The target is a cytotoxic translational repressor of a toxin-antitoxin stability system from Nostocales.

Target sequence: MSERYTLRIAKTAEKDLLDLRPKQYKQVVSKILSLQGHPRPQDYAALKGYQGGYRIDQGEYRILYTIDDDNKLVDVFRVGKRNDDEVYKNL

Starting minibinder: QDILDNYDERPFHLFLASVIGLEEFFMGKKHLRELEEVANMSEKEQKEYAKKIVKDKELREKIKKLAEEIFDEEEKKKFDKFIEKILKEQ

Here is the predicted structure of the unmutated complex.
């Protein structure tokens, strides 16, 4: 019986989301919300050089987050275009 | 890609995603609840929140207008069914 993870959205990710157009915002947010039930979806991957960090994609956007299984917490901390190094800046 | 396939409460969560998007985009800081707050509500609280939004005529009309812009036809049908169901409940 799996329980829903608590979702945190860091201020950095919140600002990233506000830059999205409404349709992209809907699609990205819906993908983020799905992490509460499935923190490790089929397309997830570990971030190189960032312990405990993961990524998933929605269209041209990449969502960066951490998973804390002990506290059942998902913390989304960046959203940016998949091919833009800016999404990894200041990690 | 259907953003609802990965979430067991698809009709309700489509509604929540659209409401959260409307709050962030149209209402600025004047919004019903923040994304994080709504996402962490219990299932019962989320259903009551959705009912409150749907039963408020002004909010319902704004949400329907946004849905015309961002939902595909299948999503819009599910959204309209959800609204209709809530309005028939007392």
């Amino acid at each position: 019986m799996s329980e829903r993870y608590t979702l945190r959205i860091a201020k950095t990710a919140e600002k990233d989301l506000l830059d999205l157009r409404p349709k992209q915002y809907k699609q990205v947010v819906s993908k983020i919300l799905s992490l509460q039930g499935h923190p490790r979806p089929q397309d997830y991957a570990a971030l190189k050089g960032y312990q405990g960090g993961y990524r998933i994609d929605q269209g041209e956007y990449r969502i960066l987050y951490t998973i804390d299984d002990d506290n059942k917490l998902v913390d989304v901390f960046r959203v940016g275009k998949r091919n833009d190094d800016e999404v990894y800046k200041n990690l | 890609q259907d953003i609802l396939d990965n979430y067991d409460e698809r009709p309700f969560h489509l509604f929540l995603a659209s409401v959260i998007g409307l709050e962030e985009f149209f209402m600025g800081k004047k919004h019903l609840r923040e994304l994080e707050e709504v996402a962490n509500m219990s299932e019962k609280e989320q259903k009551e929140y959705a009912k409150k939004i749907v039963k408020d005529k002004e909010l319902r009309e704004k949400i329907k207008k946004l849905a015309e812009e961002i939902f595909d036809e299948e999503e819009k049908k599910k959204f309209d069914k959800f609204i209709e169901k809530i309005l028939k409940e007392q």

Nothing here has been measured in a lab: the structures are computed, and every effect is judged from a predicted interface.

## Round 1: Helices 1 and 2

What happens when the starting binder takes Y7F + G21D + E24L + E36D? The complex is predicted to be strongly destabilized, so the start remains the incumbent. Originally, binder E24 rests against target Y25, with G21 nearby, and binder E36 lies against target R8. A shorter aspartate might not reach that arginine, but the variant has no reliable placement, and any of the changes could be responsible.

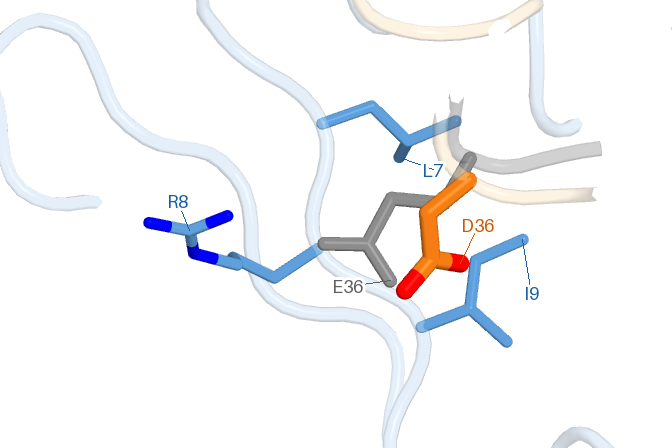
E36D, overlaid on the earlier pose near target L7, R8 and I9, with the old side chain gray, the new one orange and target residues blue. In every panel, a dashed line is a polar contact in that particular model; the text goes by what most predictions agree on, which may be fewer bonds.

## Round 2: Aromatics and an amide

How about R10F + I20F + E36Q + L66Y? This set is expected to enhance affinity and becomes the incumbent. Binder Q36 trades the contact with target R8 for a hydrogen bond to the backbone of target I9. Binder Y66 settles against target P22, which leucine only grazed, and binder L14 gains contact with target K26 and S30.

Meanwhile, binder F20 touches target Y25 less than isoleucine did, and position 10 makes no lasting contact. The hydrogen bond and the ring against proline are plausible contributors, though neither is tested alone.

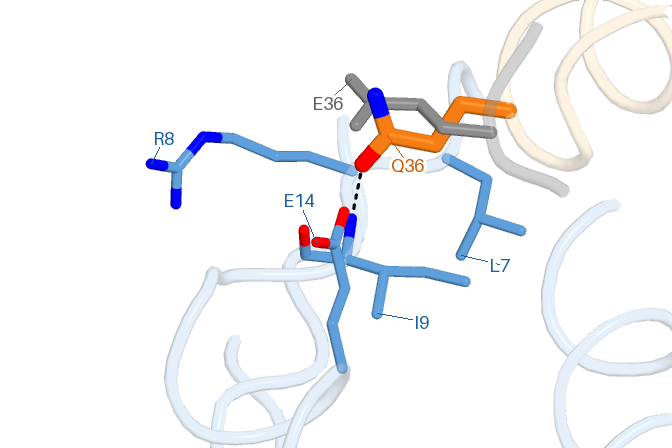
E36Q beside target L7, R8, I9 and E14.

## Round 3: The end of helix 2

What do N40Q + S42A do? They are predicted to destabilize the complex severely, leaving no dependable pose. In the incumbent, binder N40 lies against target T6 and hydrogen-bonds to target Q36 and the backbone of target L7, while binder S42 only brushes target R4. Glutamine keeps the amide but adds a carbon, which may put it out of register with those partners.

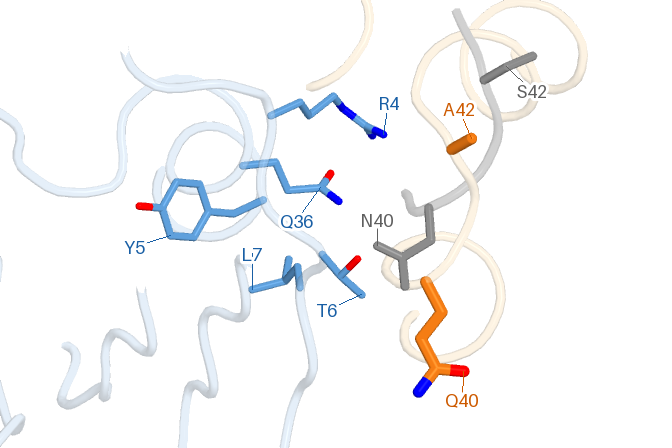
N40Q + S42A near target R4, T6, L7 and Q36.

## Round 4: Positions 21 and 40

And G21N + N40L? Expected affinity falls sharply, and the binder cannot be placed with confidence. Leucine is close to asparagine in size, but its side chain cannot hydrogen-bond to target L7 or Q36. Replacing binder G21 could also crowd target Y25, so the blame stays unassigned.

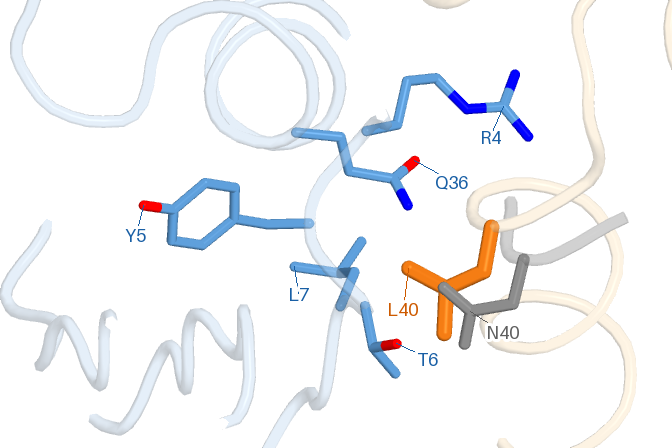
N40L, overlaid on the earlier pose near target T6, L7 and Q36.

## Round 5: Positions 18 and 33

Where do S18A + R33Y lead? The pair is predicted to stabilize the complex and is carried forward. Neither binder position holds a steady target contact, before or after. Elsewhere, binder L14 loses its hold on target K26 and S30, and binder E34 comes near the similarly charged target E14. These contacts do not explain the gain, although alanine may favor the binder's first helix.

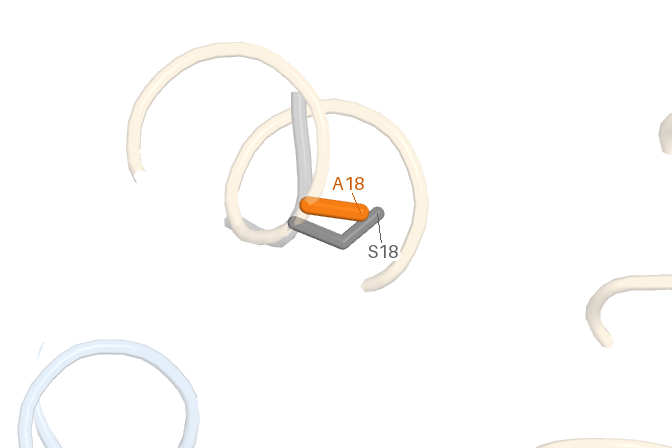
S18A, with no target residue close enough to draw.

## Round 6: Along helix 1

What follows from H13I + A17E? They are expected to reduce affinity, and the incumbent stays. Binder I13 lies against target L33, as histidine did. Binder A17 sat against target K26 and V29, whereas glutamate keeps K26, leaves V29 and hydrogen-bonds to target S30.

Binder L16 also loses target L33, and binder Y66 loses target P22. The new hydrogen bonding may not repay the packing given up.

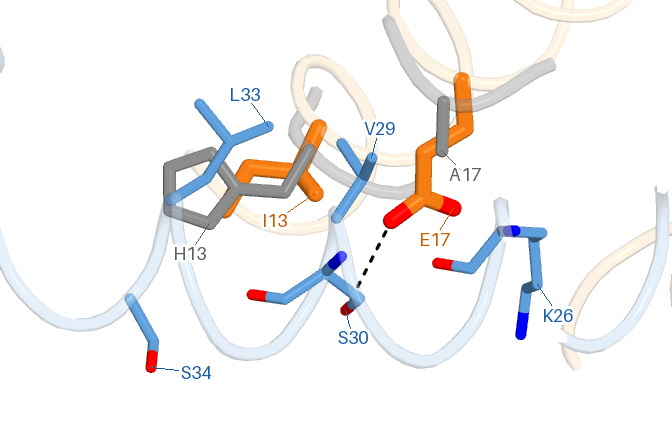
H13I + A17E facing target K26, V29, S30, L33 and S34.

## Round 7: Across three helices

How does F25Q + Q36E + A39I + E75Q fare? The prediction is a heavily destabilized complex with no trustworthy pose. The set removes the binder's F25 ring from target Y25 and the charge that paired binder E75 with target K26. It also undoes the amide at binder position 36 and adds bulk at binder A39, whose backbone bonds to target Q36. These effects cannot be separated.

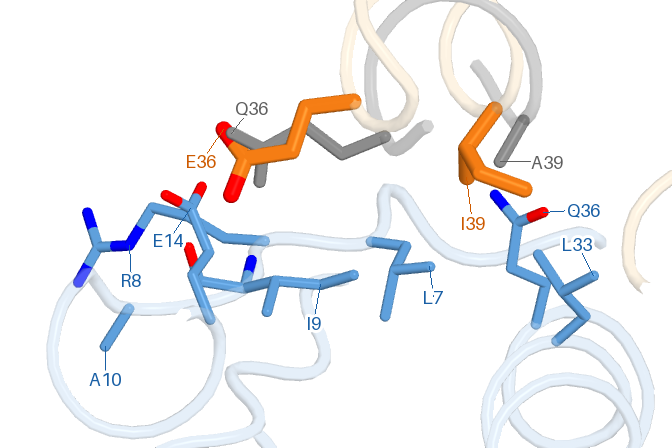
Q36E + A39I, overlaid on the earlier pose near target R8, I9, L33 and Q36.

## Round 8: Arginine and alanine

What comes of A17R + F25A? A large reduction in affinity is expected. Binder R17 hydrogen-bonds to target S30 instead of nestling against K26 and V29, and binder A25 no longer reaches target Y25.

The whole binder shifts: its L32 meets target E14 and L17, while its E24 leaves target L18 and its L35 leaves target I9. Adding bulk at one spot and removing it at another probably spoils the fit.

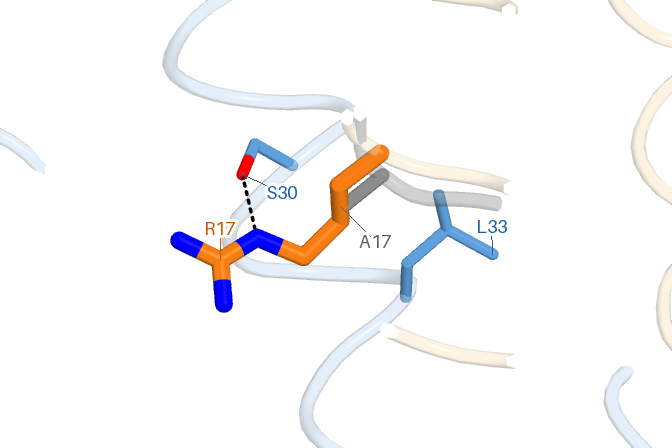
A17R near target S30 and L33, with the old binder overlaid on the new pose.

## Round 9: Methionine and tyrosine

What is the effect of L14M + F71Y? The pair is predicted to destabilize the complex and is dropped. Binder M14 skims target S30 just as leucine did, and binder Y71 rests on target K26 just as phenylalanine did. The contacts offer no explanation for the loss.

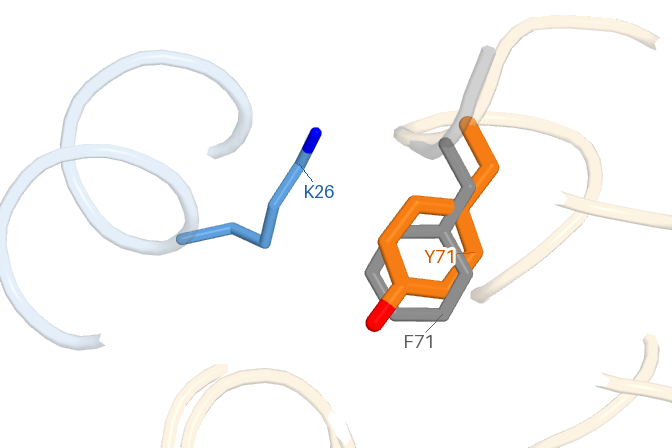
F71Y beside target K26.

## Round 10: Four nonpolar side chains

What if the binder takes L16F + F25W + Q36L + N40M? Affinity is expected to drop steeply, and no credible pose emerges. Larger rings replace the binder side chains that fit against target L33 and Y25. Leucine and methionine replace the amides that meet the target's backbone at I9 and L7. Either crowding or lost hydrogen bonds could account for the result.

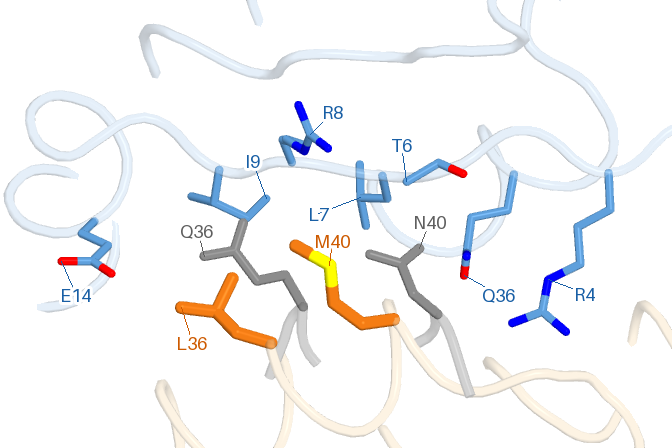
Q36L + N40M near target T6, L7, I9 and Q36.

## Round 11: Two acids, two aliphatics

How does the complex respond to A17E + N40D + M41I + Q46L? It is predicted to be greatly destabilized, with no settled arrangement. Aspartate has the shape of binder N40 but cannot donate a side-chain hydrogen bond, which may matter beside target L7 and Q36. The other changes cloud that reading: A17E already featured in a loss, binder M41 bonds to target R4 through its backbone, and binder Q46 grazes that same arginine.

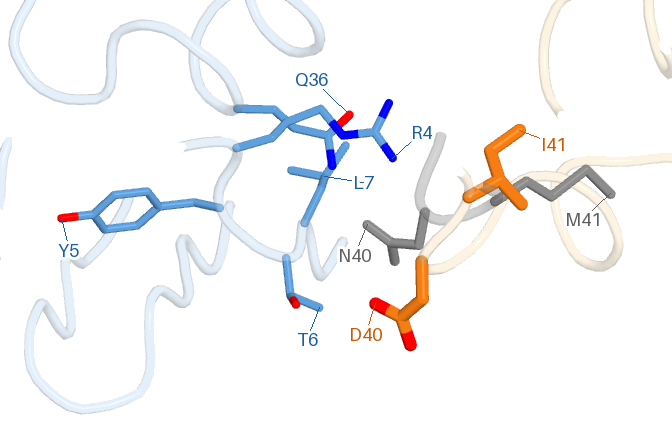
N40D + M41I, overlaid on the earlier pose near target R4, T6, L7 and Q36.

## Round 12: Positions 42 and 69

What about S42Q + E69K? Expected affinity is essentially unchanged, so the incumbent is kept. Binder position 42 loses its faint touch on target R4, and position 69 stays at the fringe of target K23 despite the reversed charge. Such marginal contacts seem to carry little weight.

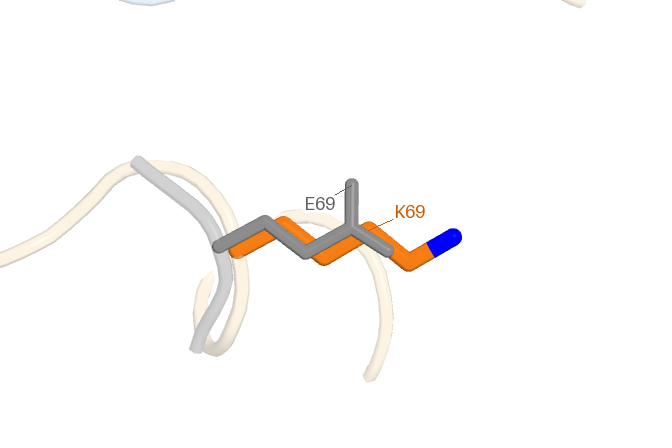
E69K, with no target residue near enough to show.

## Round 13: Two phenylalanines

What do F10R + F20G bring? They are expected to reduce affinity and are set aside. Binder position 10 has no steady target contact either way, and position 20 remains just within reach of target Y25. The contacts leave this unexplained, but glycine may loosen helix 1, or the rings may support the binder's own fold.

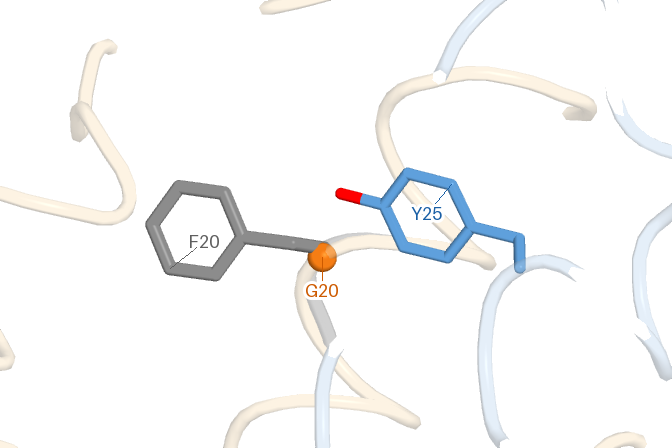
F20G near target Y25.

## Round 14: Shorter side chains

Where do A17G + E24D leave the design? They are predicted to destabilize the complex substantially. Binder G17 only grazes target Y25, K26 and V29, where alanine sat snugly against the latter two. Binder D24 falls short of target L18, which glutamate reached. Binder H13 gains contact with target S30, apparently too little to compensate.

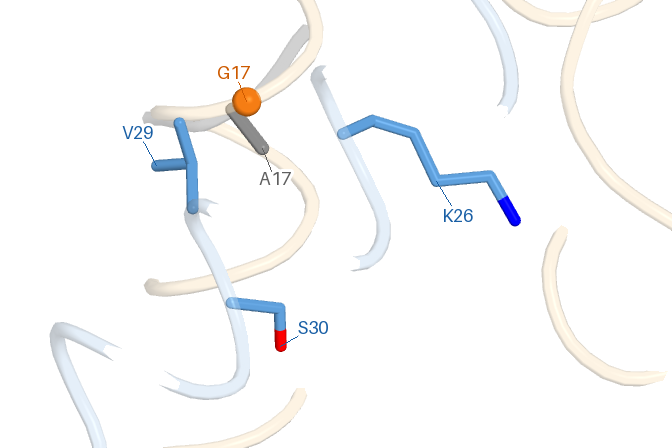
A17G facing target K26, V29 and S30.

## Round 15: Two charges

What is the result of I70D + E73K? The pair is expected to enhance affinity and becomes the incumbent. Binder I70 lay against target P22, K23 and K26. Aspartate instead forms a salt bridge with K26 and a hydrogen bond to target Q27, while binder K73, like the glutamate before it, makes no steady contact.

Binder Y66 gains hydrogen bonds with target P22 and K26, and binder A17 gains target S30. Binder E34 moves away from target E14, though binder Q36 and F71 lose some packing. An acid suits this lysine-rich patch, making D70 the likelier contributor, but it is never tested alone.

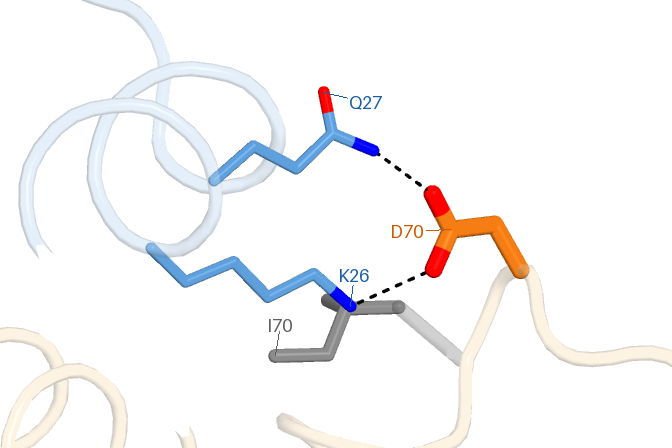
I70D beside target K26 and Q27, with the old binder overlaid on the new pose.

## Round 16: Positions 40 and 66

What happens with N40A + Y66E? The complex is predicted to be severely destabilized, without a reliable pose. Alanine lacks the amide that links binder position 40 to target L7 and Q36, and glutamate lacks the ring that lies on target P22 and K26. Both ends of the interface are probably weakened.

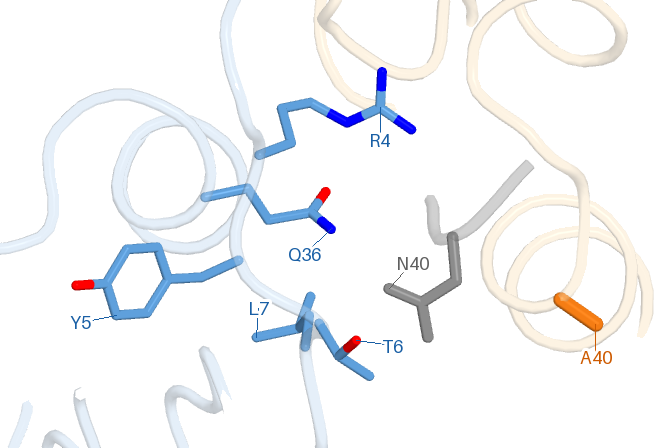
N40A, overlaid on the earlier pose near target T6, L7 and Q36.

## What this target wants

The best design carries R10F + S18A + I20F + R33Y + E36Q + L66Y + I70D + E73K, from rounds 2, 5 and 15. Its interface is confidently modelled, and its predicted affinity is far above that of the start.

Final sequence: QDILDNYDEFPFHLFLAAVFGLEEFFMGKKHLYELQEVANMSEKEQKEYAKKIVKDKELREKIKKYAEEDFDKEEKKKFDKFIEKILKEQ

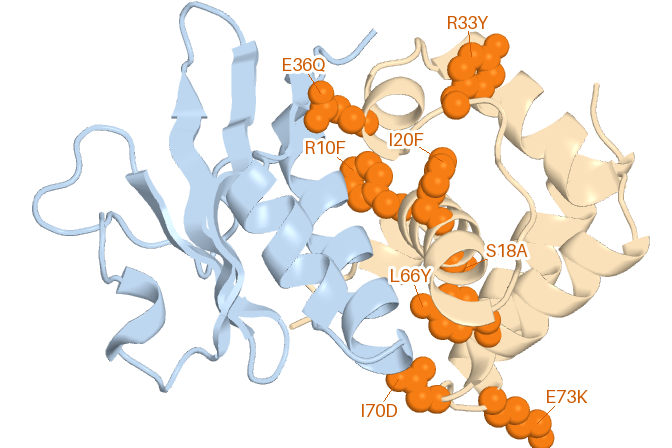
The final complex, with the target pale blue, the binder pale orange and side chains that differ from the start as orange spheres.

Along the target's strand, the predictions favor amides: binder Q36 for the backbone of target I9, and binder N40 for target L7 and Q36. Every variant replacing N40 loses its pose, though each carries other changes too. Nearby, the backbone of binder A39 and M41 holds target R4.

Against the target's helix, they favor close packing. Binder H13 and L16 cover target L33, binder L35 meets target I9 and V29, and binder F25 and F26 meet target P22. Binder position 17 appears to want alanine, since both larger charged residues and glycine accompany losses, and binder E24 has the length to reach target L18.

Around target P22, K26 and Q27, they favor tyrosine at binder position 66 and an acid at 70. They argue against replacing the amides, resizing binder A17 or F25, putting glycine into helix 1, and giving up packing merely to add a hydrogen bond.